Engineer: The target is a Shewanella transcriptional regulator of the TraR/DksA family, possibly just one domain of it: MAINTSAELSDEQLAFLQKLLNDELRKVNGNIDQLEAQTEATSKCSHLDAVDLASQIAAQRAAHSVLESQRQQLSEIERAMARLKVGTYGLCEQTGEPIGFERLAVLPWARHTVT

The starting design is a 70-residue minibinder: PNAAVELFLQRAQFRLEKIRELVDQGFPPDTIEAFVREVLRHLGEEFEQLLEVLRAEAAAARRRRRRRRR

Predicted complex (target, then binder):
């Protein structure tokens, strides 16, 4: 697949960003695996009294909130990887203008310019 | 351990370590400066989100302490 250079990214910048997306994918998948294991183990506890149960419910809701945010991040990473393959990576989805290397290096799944 | 705090610290460390990688790979100083400015802006946004979580947890802890003392 040819990579579209209209995003004003050099070959070196694209290589850096592709490695960064792979690193983020690995970290997010690891976080999801750990959080899923933690929430499964907690849900099988059957001998808690009422005070411990209330505390465990609050902790489980917090862990599910983080898990949900990590799953959303995973979806954004996968979308960005698909754009690398088709040559639209680095272009603002709203305006078609370049997002910029510096913003992409911080947030490689960014879909829009800074506003 | 607080999951929101651990995630914030993990992401901050990851982004700050990218400064070293850009220097090691020989990126121009102007590019590195722009990247650092963007890192700091993004970390500020993530920190404010973390503060909202911590404030909510502190309020909940005060309610639990009142119930336990009765």
């Amino acid at each position: 697949m040819a990579i579209n250079t209209s995003a004003e990214l050099s070959d070196e910048q694209l290589a850096f960003l592709q490695k960064l997306l792979n690193d983020e994918l690995r970290k997010v998948n690891g976080n999801i695996d750990q959080l899923e294991a933690q929430t499964e183990a907690t849900s099988k506890c059957s001998h808690l009294d009422a005070v411990d149960l209330a505390s465990q419910i609050a902790a489980q809701r917090a862990a599910h909130s983080v898990l949900e945010s990590q799953r959303q991040q995973l979806s954004e990473i996968e979308r960005a990887m698909a754009r690398l393959k088709v040559g639209t990576y680095g272009l603002c989805e709203q305006t078609g203008e370049p997002i910029g290397f510096e913003r992409l290096a911080v947030l490689p799944w960014a879909r829009h310019t800074v506003t | 351990p607080n999951a929101a705090v651990e995630l914030f610290l993990q992401r901050a460390q990851f982004r700050l370590e990218k400064i070293r990688e850009l220097v090691d790979q020989g990126f121009p100083p102007d590019t590195i400066e722009a990247f650092v400015r963007e890192v700091l802006r993004h970390l500020g946004e993530e920190f404010e989100q973390l503060l909202e979580v911590l404030r909510a947890e502190a309020a909940a802890a005060r309610r639990r302490r009142r119930r336990r003392r009765r």

Where does it sit?

Analyst: Binder helix 1 runs along a helical face of the target, from V66 and Q70 past K27 and D23 to F16. The binder's loop meets target F16 and F101, and helix 2 covers the target stretch from F101 to V106. Every structure, gain and loss here is a computational estimate, not a measurement.

Engineer: Each step modifies the incumbent, the best design so far. What does A3P+A34R do?

Analyst: It comes out ahead in the prediction, and both substitutions carry forward. At the start of helix 1, where proline is usually tolerated, P3 adds target A62 and A63 to alanine's contact with V66. In helix 2, R34 keeps the contact with target E102 and adds a salt bridge. Either could be responsible.

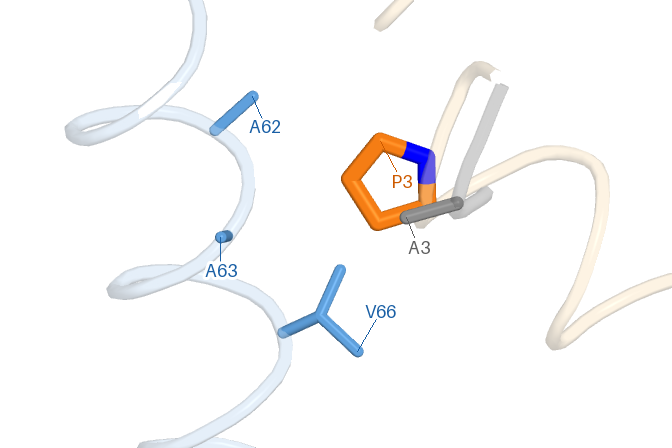
A3P beside target A62, A63 and V66, with the old side chain gray, the new one orange and target residues blue. Throughout, dashed lines are the polar contacts of just the one model drawn; the text follows the consensus of the predictions, so the two can differ.

Engineer: And F14T+E57Q?

Analyst: That is a predicted loss, so the incumbent stays. Binder F14 lies across target L20, D23, E24 and K27. Threonine trades that broad packing for a hydrogen bond to K27, and binder K18 loses its salt bridge to target D23. Position 57 only grazes target A62 either way, so the cost probably arises around 14.

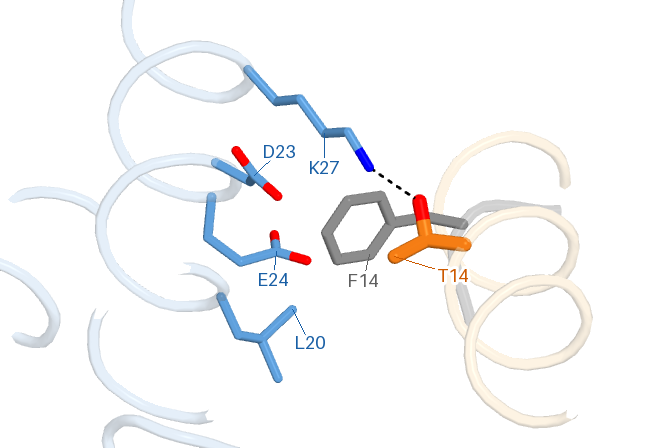
F14T with target L20, D23, E24 and K27.

Engineer: What about L7T+E38K+V39Y?

Analyst: It falls far behind in the prediction, with no reliable placement on the target. Threonine may be too short to replace L7 against target V66 and Q70, while K38 would bring positive charge near target R103. Their effects cannot be separated from that of the bulkier Y39.

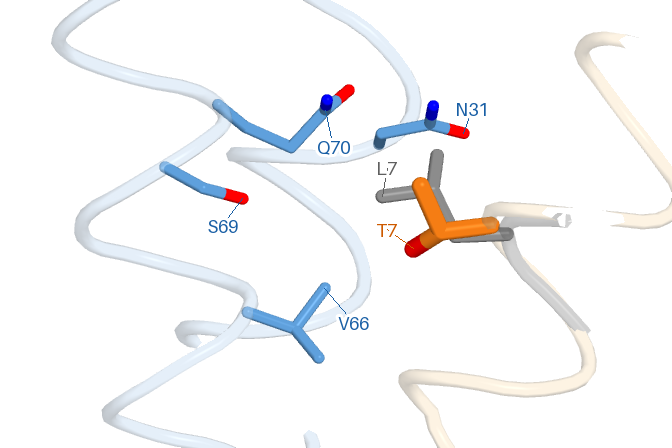
L7T overlaid on the earlier pose, with target N31, V66, S69 and Q70.

Engineer: How does A4Y fare?

Analyst: It is predicted to bind better and joins the incumbent. Alanine in helix 1 hardly reaches target V66, whereas tyrosine rests against A62, S65 and V66 and hydrogen-bonds to S65. A ring with a hydroxyl seems well suited to this patch of small nonpolar and polar side chains.

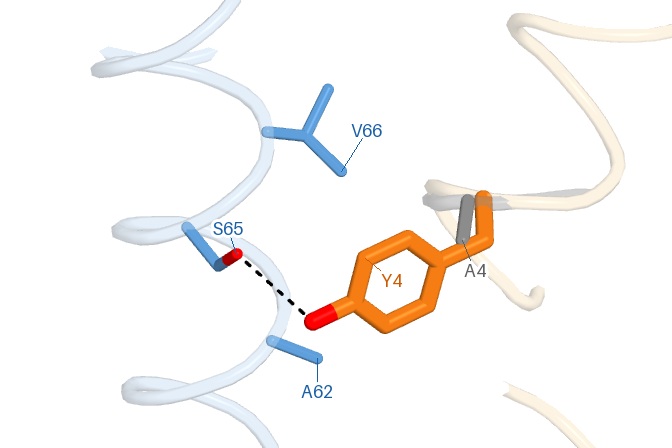
A4Y with target A62, S65 and V66.

Engineer: What happens with R11A+V39G+E57D?

Analyst: A large predicted loss. The original residues make only glancing contact with target Q73, V106 and A62, and the variant's position is uncertain, so contacts explain little. Glycine and aspartate may destabilize helix 2.

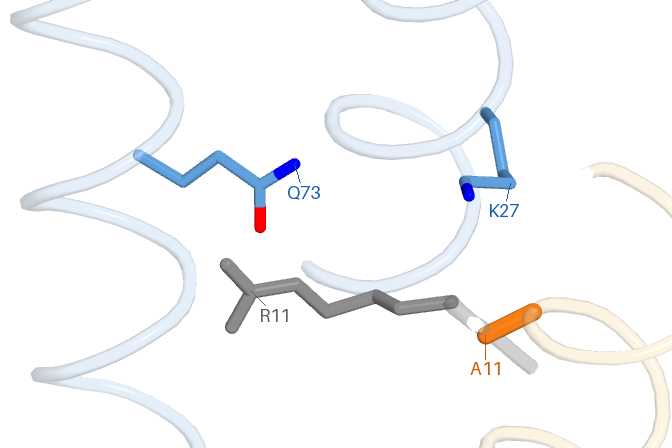
R11A with target K27 and Q73.

Engineer: And K18L+R41M+H42F?

Analyst: It is predicted to bind much worse. L18 still touches target L20 but cannot form lysine's salt bridge to D23. M41 removes a positive charge near target R103, and F42 preserves the contacts with target V106 and L107. Leaving D23 beside a nonpolar side chain is one plausible cost.

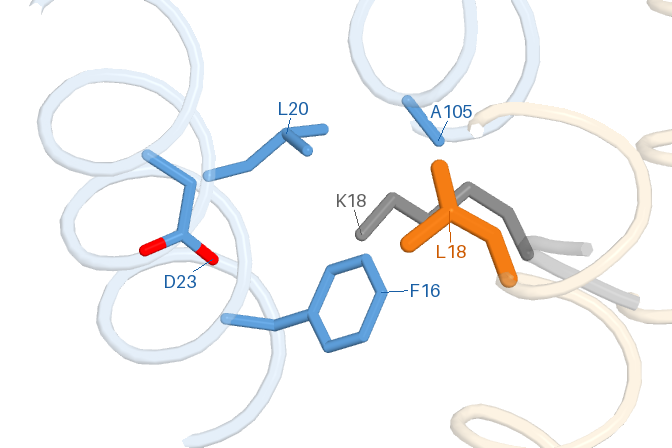
K18L with target F16, L20, D23 and A105.

Engineer: What does K18F do by itself?

Analyst: It comes out far behind in the prediction. No dependable pose emerges, but phenylalanine cannot replace the salt bridge to target D23. Together with the leucine variant, this suggests that a large hydrophobe fits poorly here.

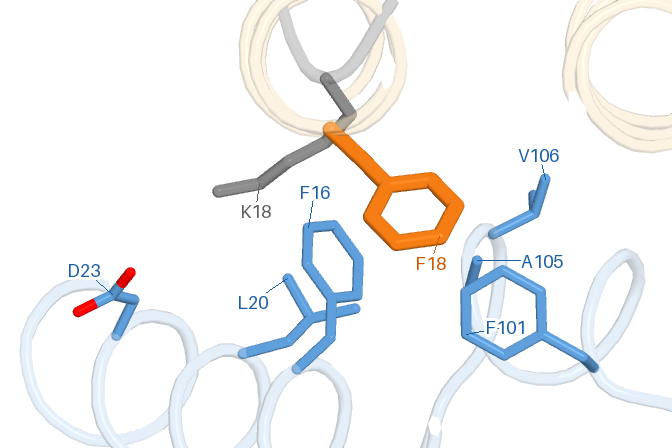
K18F overlaid on the earlier pose, with target F16, L20, D23 and F101.

Engineer: How about F14S+R15K+V39A?

Analyst: The predicted loss is large. S14 swaps the ring's packing for a hydrogen bond to target K27. Binder R15 lies against target V106 and hydrogen-bonds to its backbone, whereas neither K15 nor A39 holds a steady contact. The binder shifts, bringing its P3 and Y4 against target Q38.

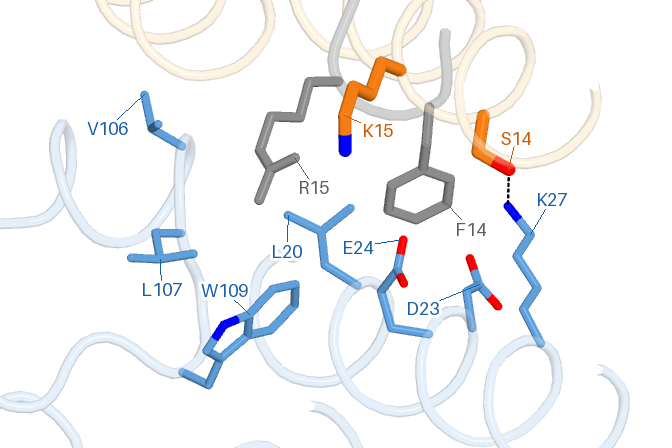
F14S+R15K with target residues including L20, K27 and V106.

Engineer: And F14Y+Q25Y?

Analyst: Far behind in the prediction, without a trustworthy pose. Y14 adds a hydroxyl where the ring already lies against target D23 and E24, and Y25 adds bulk beside target F16. Crowding is possible at either site.

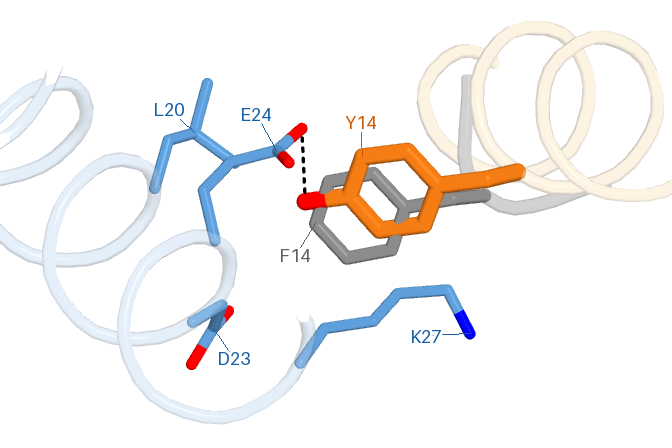
F14Y with target L20, D23, E24 and K27.

Engineer: What comes of F14Q+R15Y+E38I?

Analyst: Predicted binding is much worse. Q14 only brushes target E24 and K27, Y15 loses arginine's hydrogen bond to target V106, and binder K18 leaves target D23 for the backbone of A105 and V106. I38 adds contact with target V106, apparently too little to compensate.

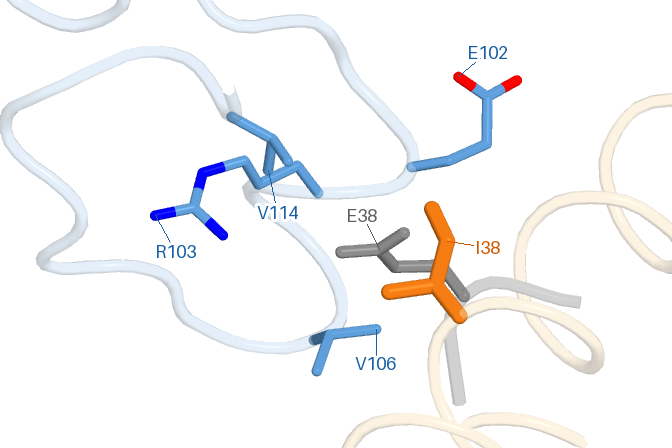
E38I with target E102, R103, V106 and V114.

Engineer: And F14T+K18T+E57Q?

Analyst: This is a predicted gain, and all three carry forward. T14 again exchanges packing for a hydrogen bond to target K27, and Q57 stays marginal. T18 gives up target L20 and D23 to touch F16, while binder E21 gains contact with F16 and a salt bridge to target K19. Since F14T+E57Q falls behind earlier, T18 probably changes the balance, although Y4 is also present now.

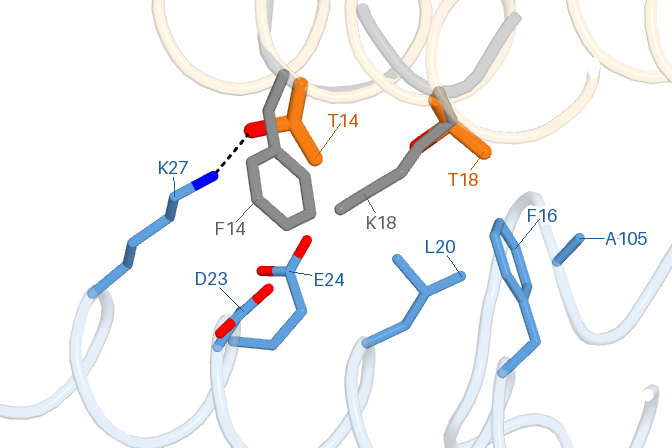
F14T+K18T with target F16, L20, D23, E24, K27 and A105.

Engineer: On that incumbent, what does L7I+F27W+F35N do?

Analyst: It brings a large predicted loss and no clear placement. Loop residue F27 sits against target E12, F16 and F101, where tryptophan may be too big. Polar N35 would replace the ring covering target A105 and V106, and I7 alters the shape beside target Q70.

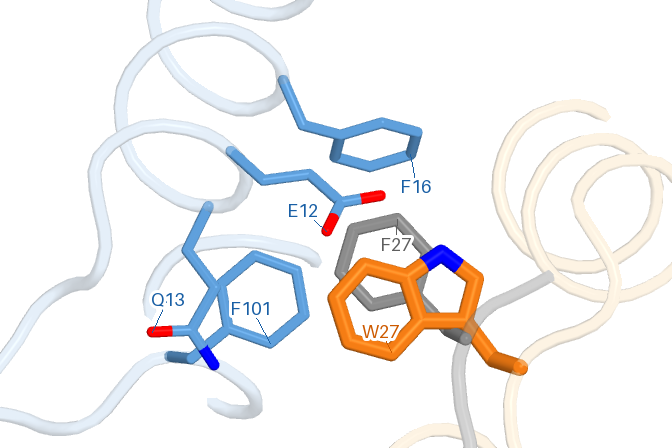
F27W overlaid on the earlier pose, with target E12, Q13, F16 and F101.

Engineer: What about Q10N+F35K?

Analyst: It is predicted to bind far worse, in a different pose. The shorter N10 loses the hydrogen bond to target N31. K35 touches target V106 and hydrogen-bonds to its backbone, but lacks the ring's contact with A105.

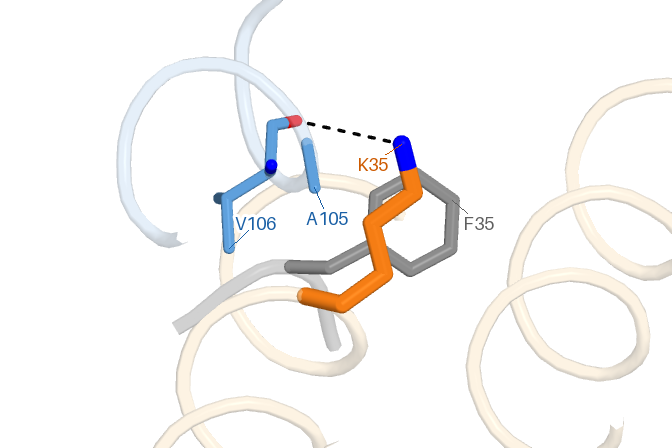
F35K with target A105 and V106, the old binder overlaid on the new pose.

Engineer: And F35S+E38D+R68K?

Analyst: The prediction puts it far behind and leaves its pose unresolved. Each substitution shortens a helix 2 side chain, which may thin the packing: F35 on target A105 and V106, E38 on target R103 and V106, and R68 on target V51.

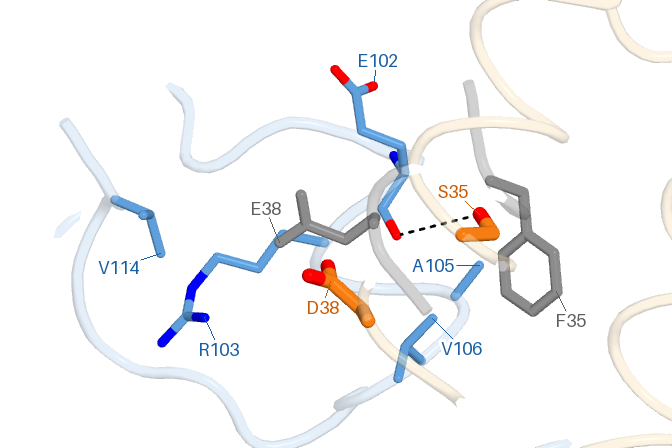
F35S+E38D with target E102, R103, A105, V106 and V114.

Engineer: How does L7M+E21A+L22P fare?

Analyst: A heavy predicted loss, with no credible pose. M7 changes the side chain facing target Q70, and A21 cannot form the salt bridge to target K19. Proline may distort helix 1 just where L22 meets target F16 and F101.

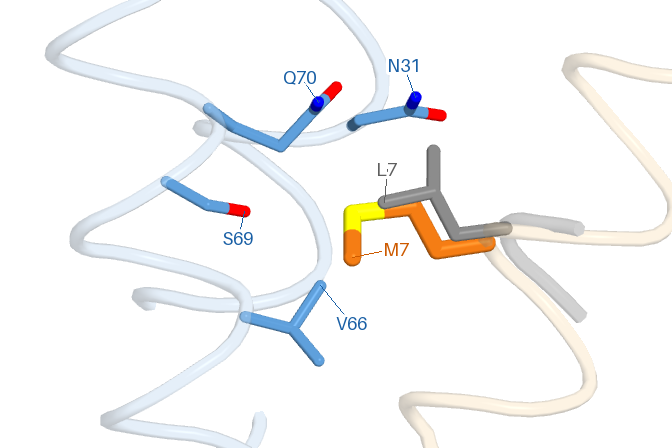
L7M overlaid on the earlier pose, with target N31, V66, S69 and Q70.

Engineer: What does F35E do alone?

Analyst: It is predicted to bind much worse and cannot be placed reliably. Here the effect belongs to position 35. The likely reason is that target A105 and V106 offer a nonpolar surface, which suits phenylalanine but cannot repay the cost of stripping water from a carboxylate.

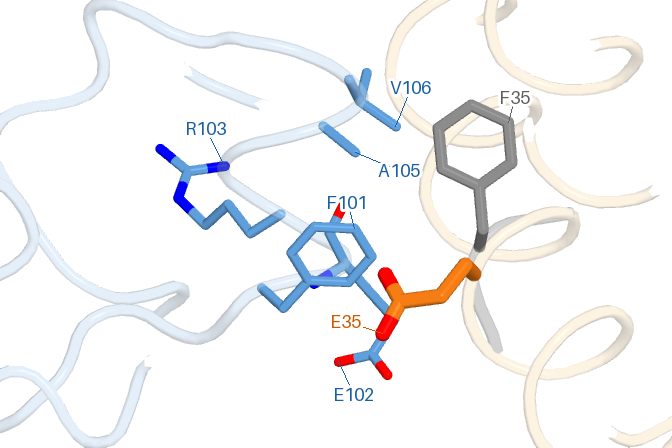
F35E overlaid on the earlier pose, with target F101, E102, R103, A105 and V106.

Engineer: And R15K+F35W+E38F?

Analyst: It lands far behind in the prediction, its pose uncertain. Larger side chains at 35 and 38 may crowd each other over target V106, and lysine may miss arginine's hydrogen bond to that residue's backbone.

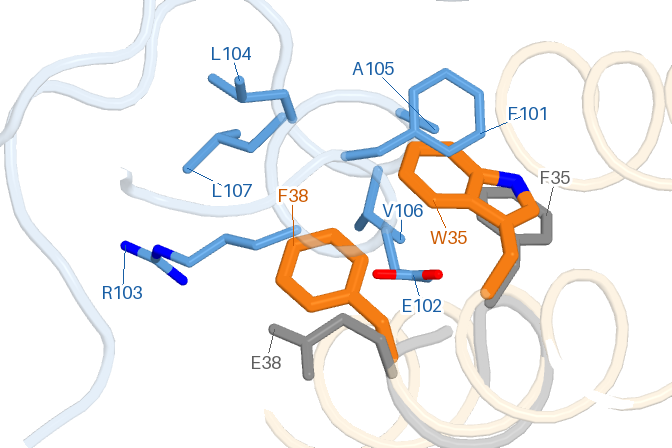
F35W+E38F overlaid on the earlier pose, with target F101 through L107.

Engineer: What happens with R11P+E21I+F35W?

Analyst: The result is a large predicted loss, without a settled pose. P11 puts proline inside helix 1 and removes the side chain that hydrogen-bonds to target Q73. I21 cannot pair with target K19, so tryptophan's own share is unknown.

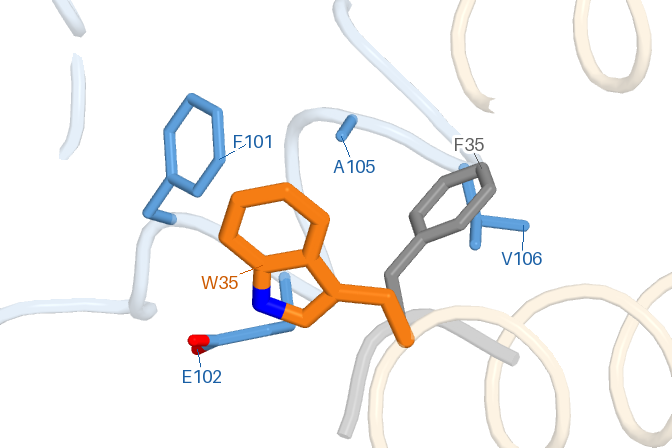
F35W overlaid on the earlier pose, with target F101, E102, A105 and V106.

Engineer: And T14K+Q25R+T31K?

Analyst: Predicted binding is far worse, with no convincing placement. K14 would put a positive charge beside target K27, threonine's hydrogen-bond partner. R25 and K31 would bring charges against target F16 and F101. Repulsion and poorer packing could both contribute.

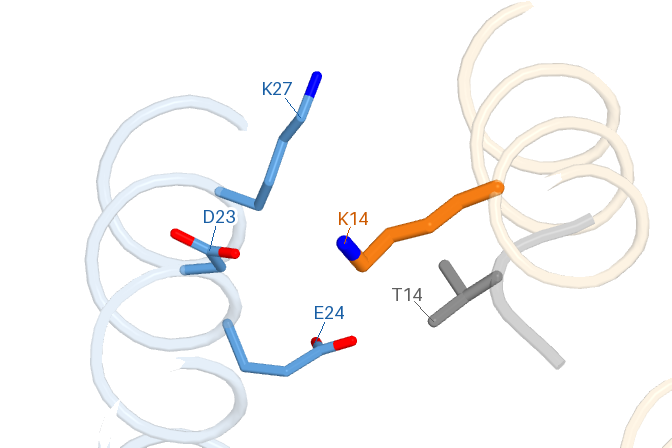
T14K with target D23, E24 and K27.

Engineer: Which design is best overall?

Analyst: The incumbent carrying A3P+A4Y+F14T+K18T+A34R+E57Q. It comes out far ahead of the start in the prediction, with a confidently modelled interface: PNPYVELFLQRAQTRLETIRELVDQGFPPDTIERFVREVLRHLGEEFEQLLEVLRAQAAAARRRRRRRRR

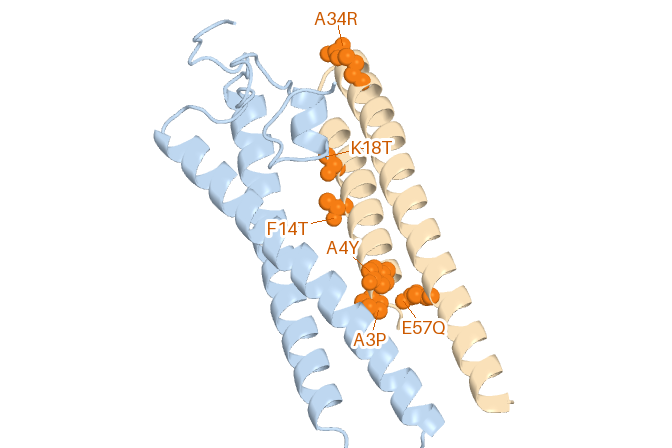
The final complex, with the target pale blue, the binder pale orange and side chains that differ from the start as orange spheres.

Engineer: What does this target want from a binder?

Analyst: The predictions favor packing on three patches: binder P3 and Y4 over target A62 and V66, binder L22 and F27 against target F16 and F101, and binder F35 on target A105 and V106. Y4 and F35 have the clearest support, from single substitutions.

They also favor polar side chains with matching partners. Binder Q10, R11, T14 and R15 hydrogen-bond to target N31, Q73, K27 and the V106 backbone, respectively, while binder E21 and R34 pair with target K19 and E102. Positions 14 and 18 seem best chosen together, with threonine at both preferred.

The predictions argue against large hydrophobes at 18 and charged or small polar residues at 35. More tentatively, since these come only in combinations, they disfavor replacing R15, placing lysine opposite target K27, and putting proline or glycine inside the helices.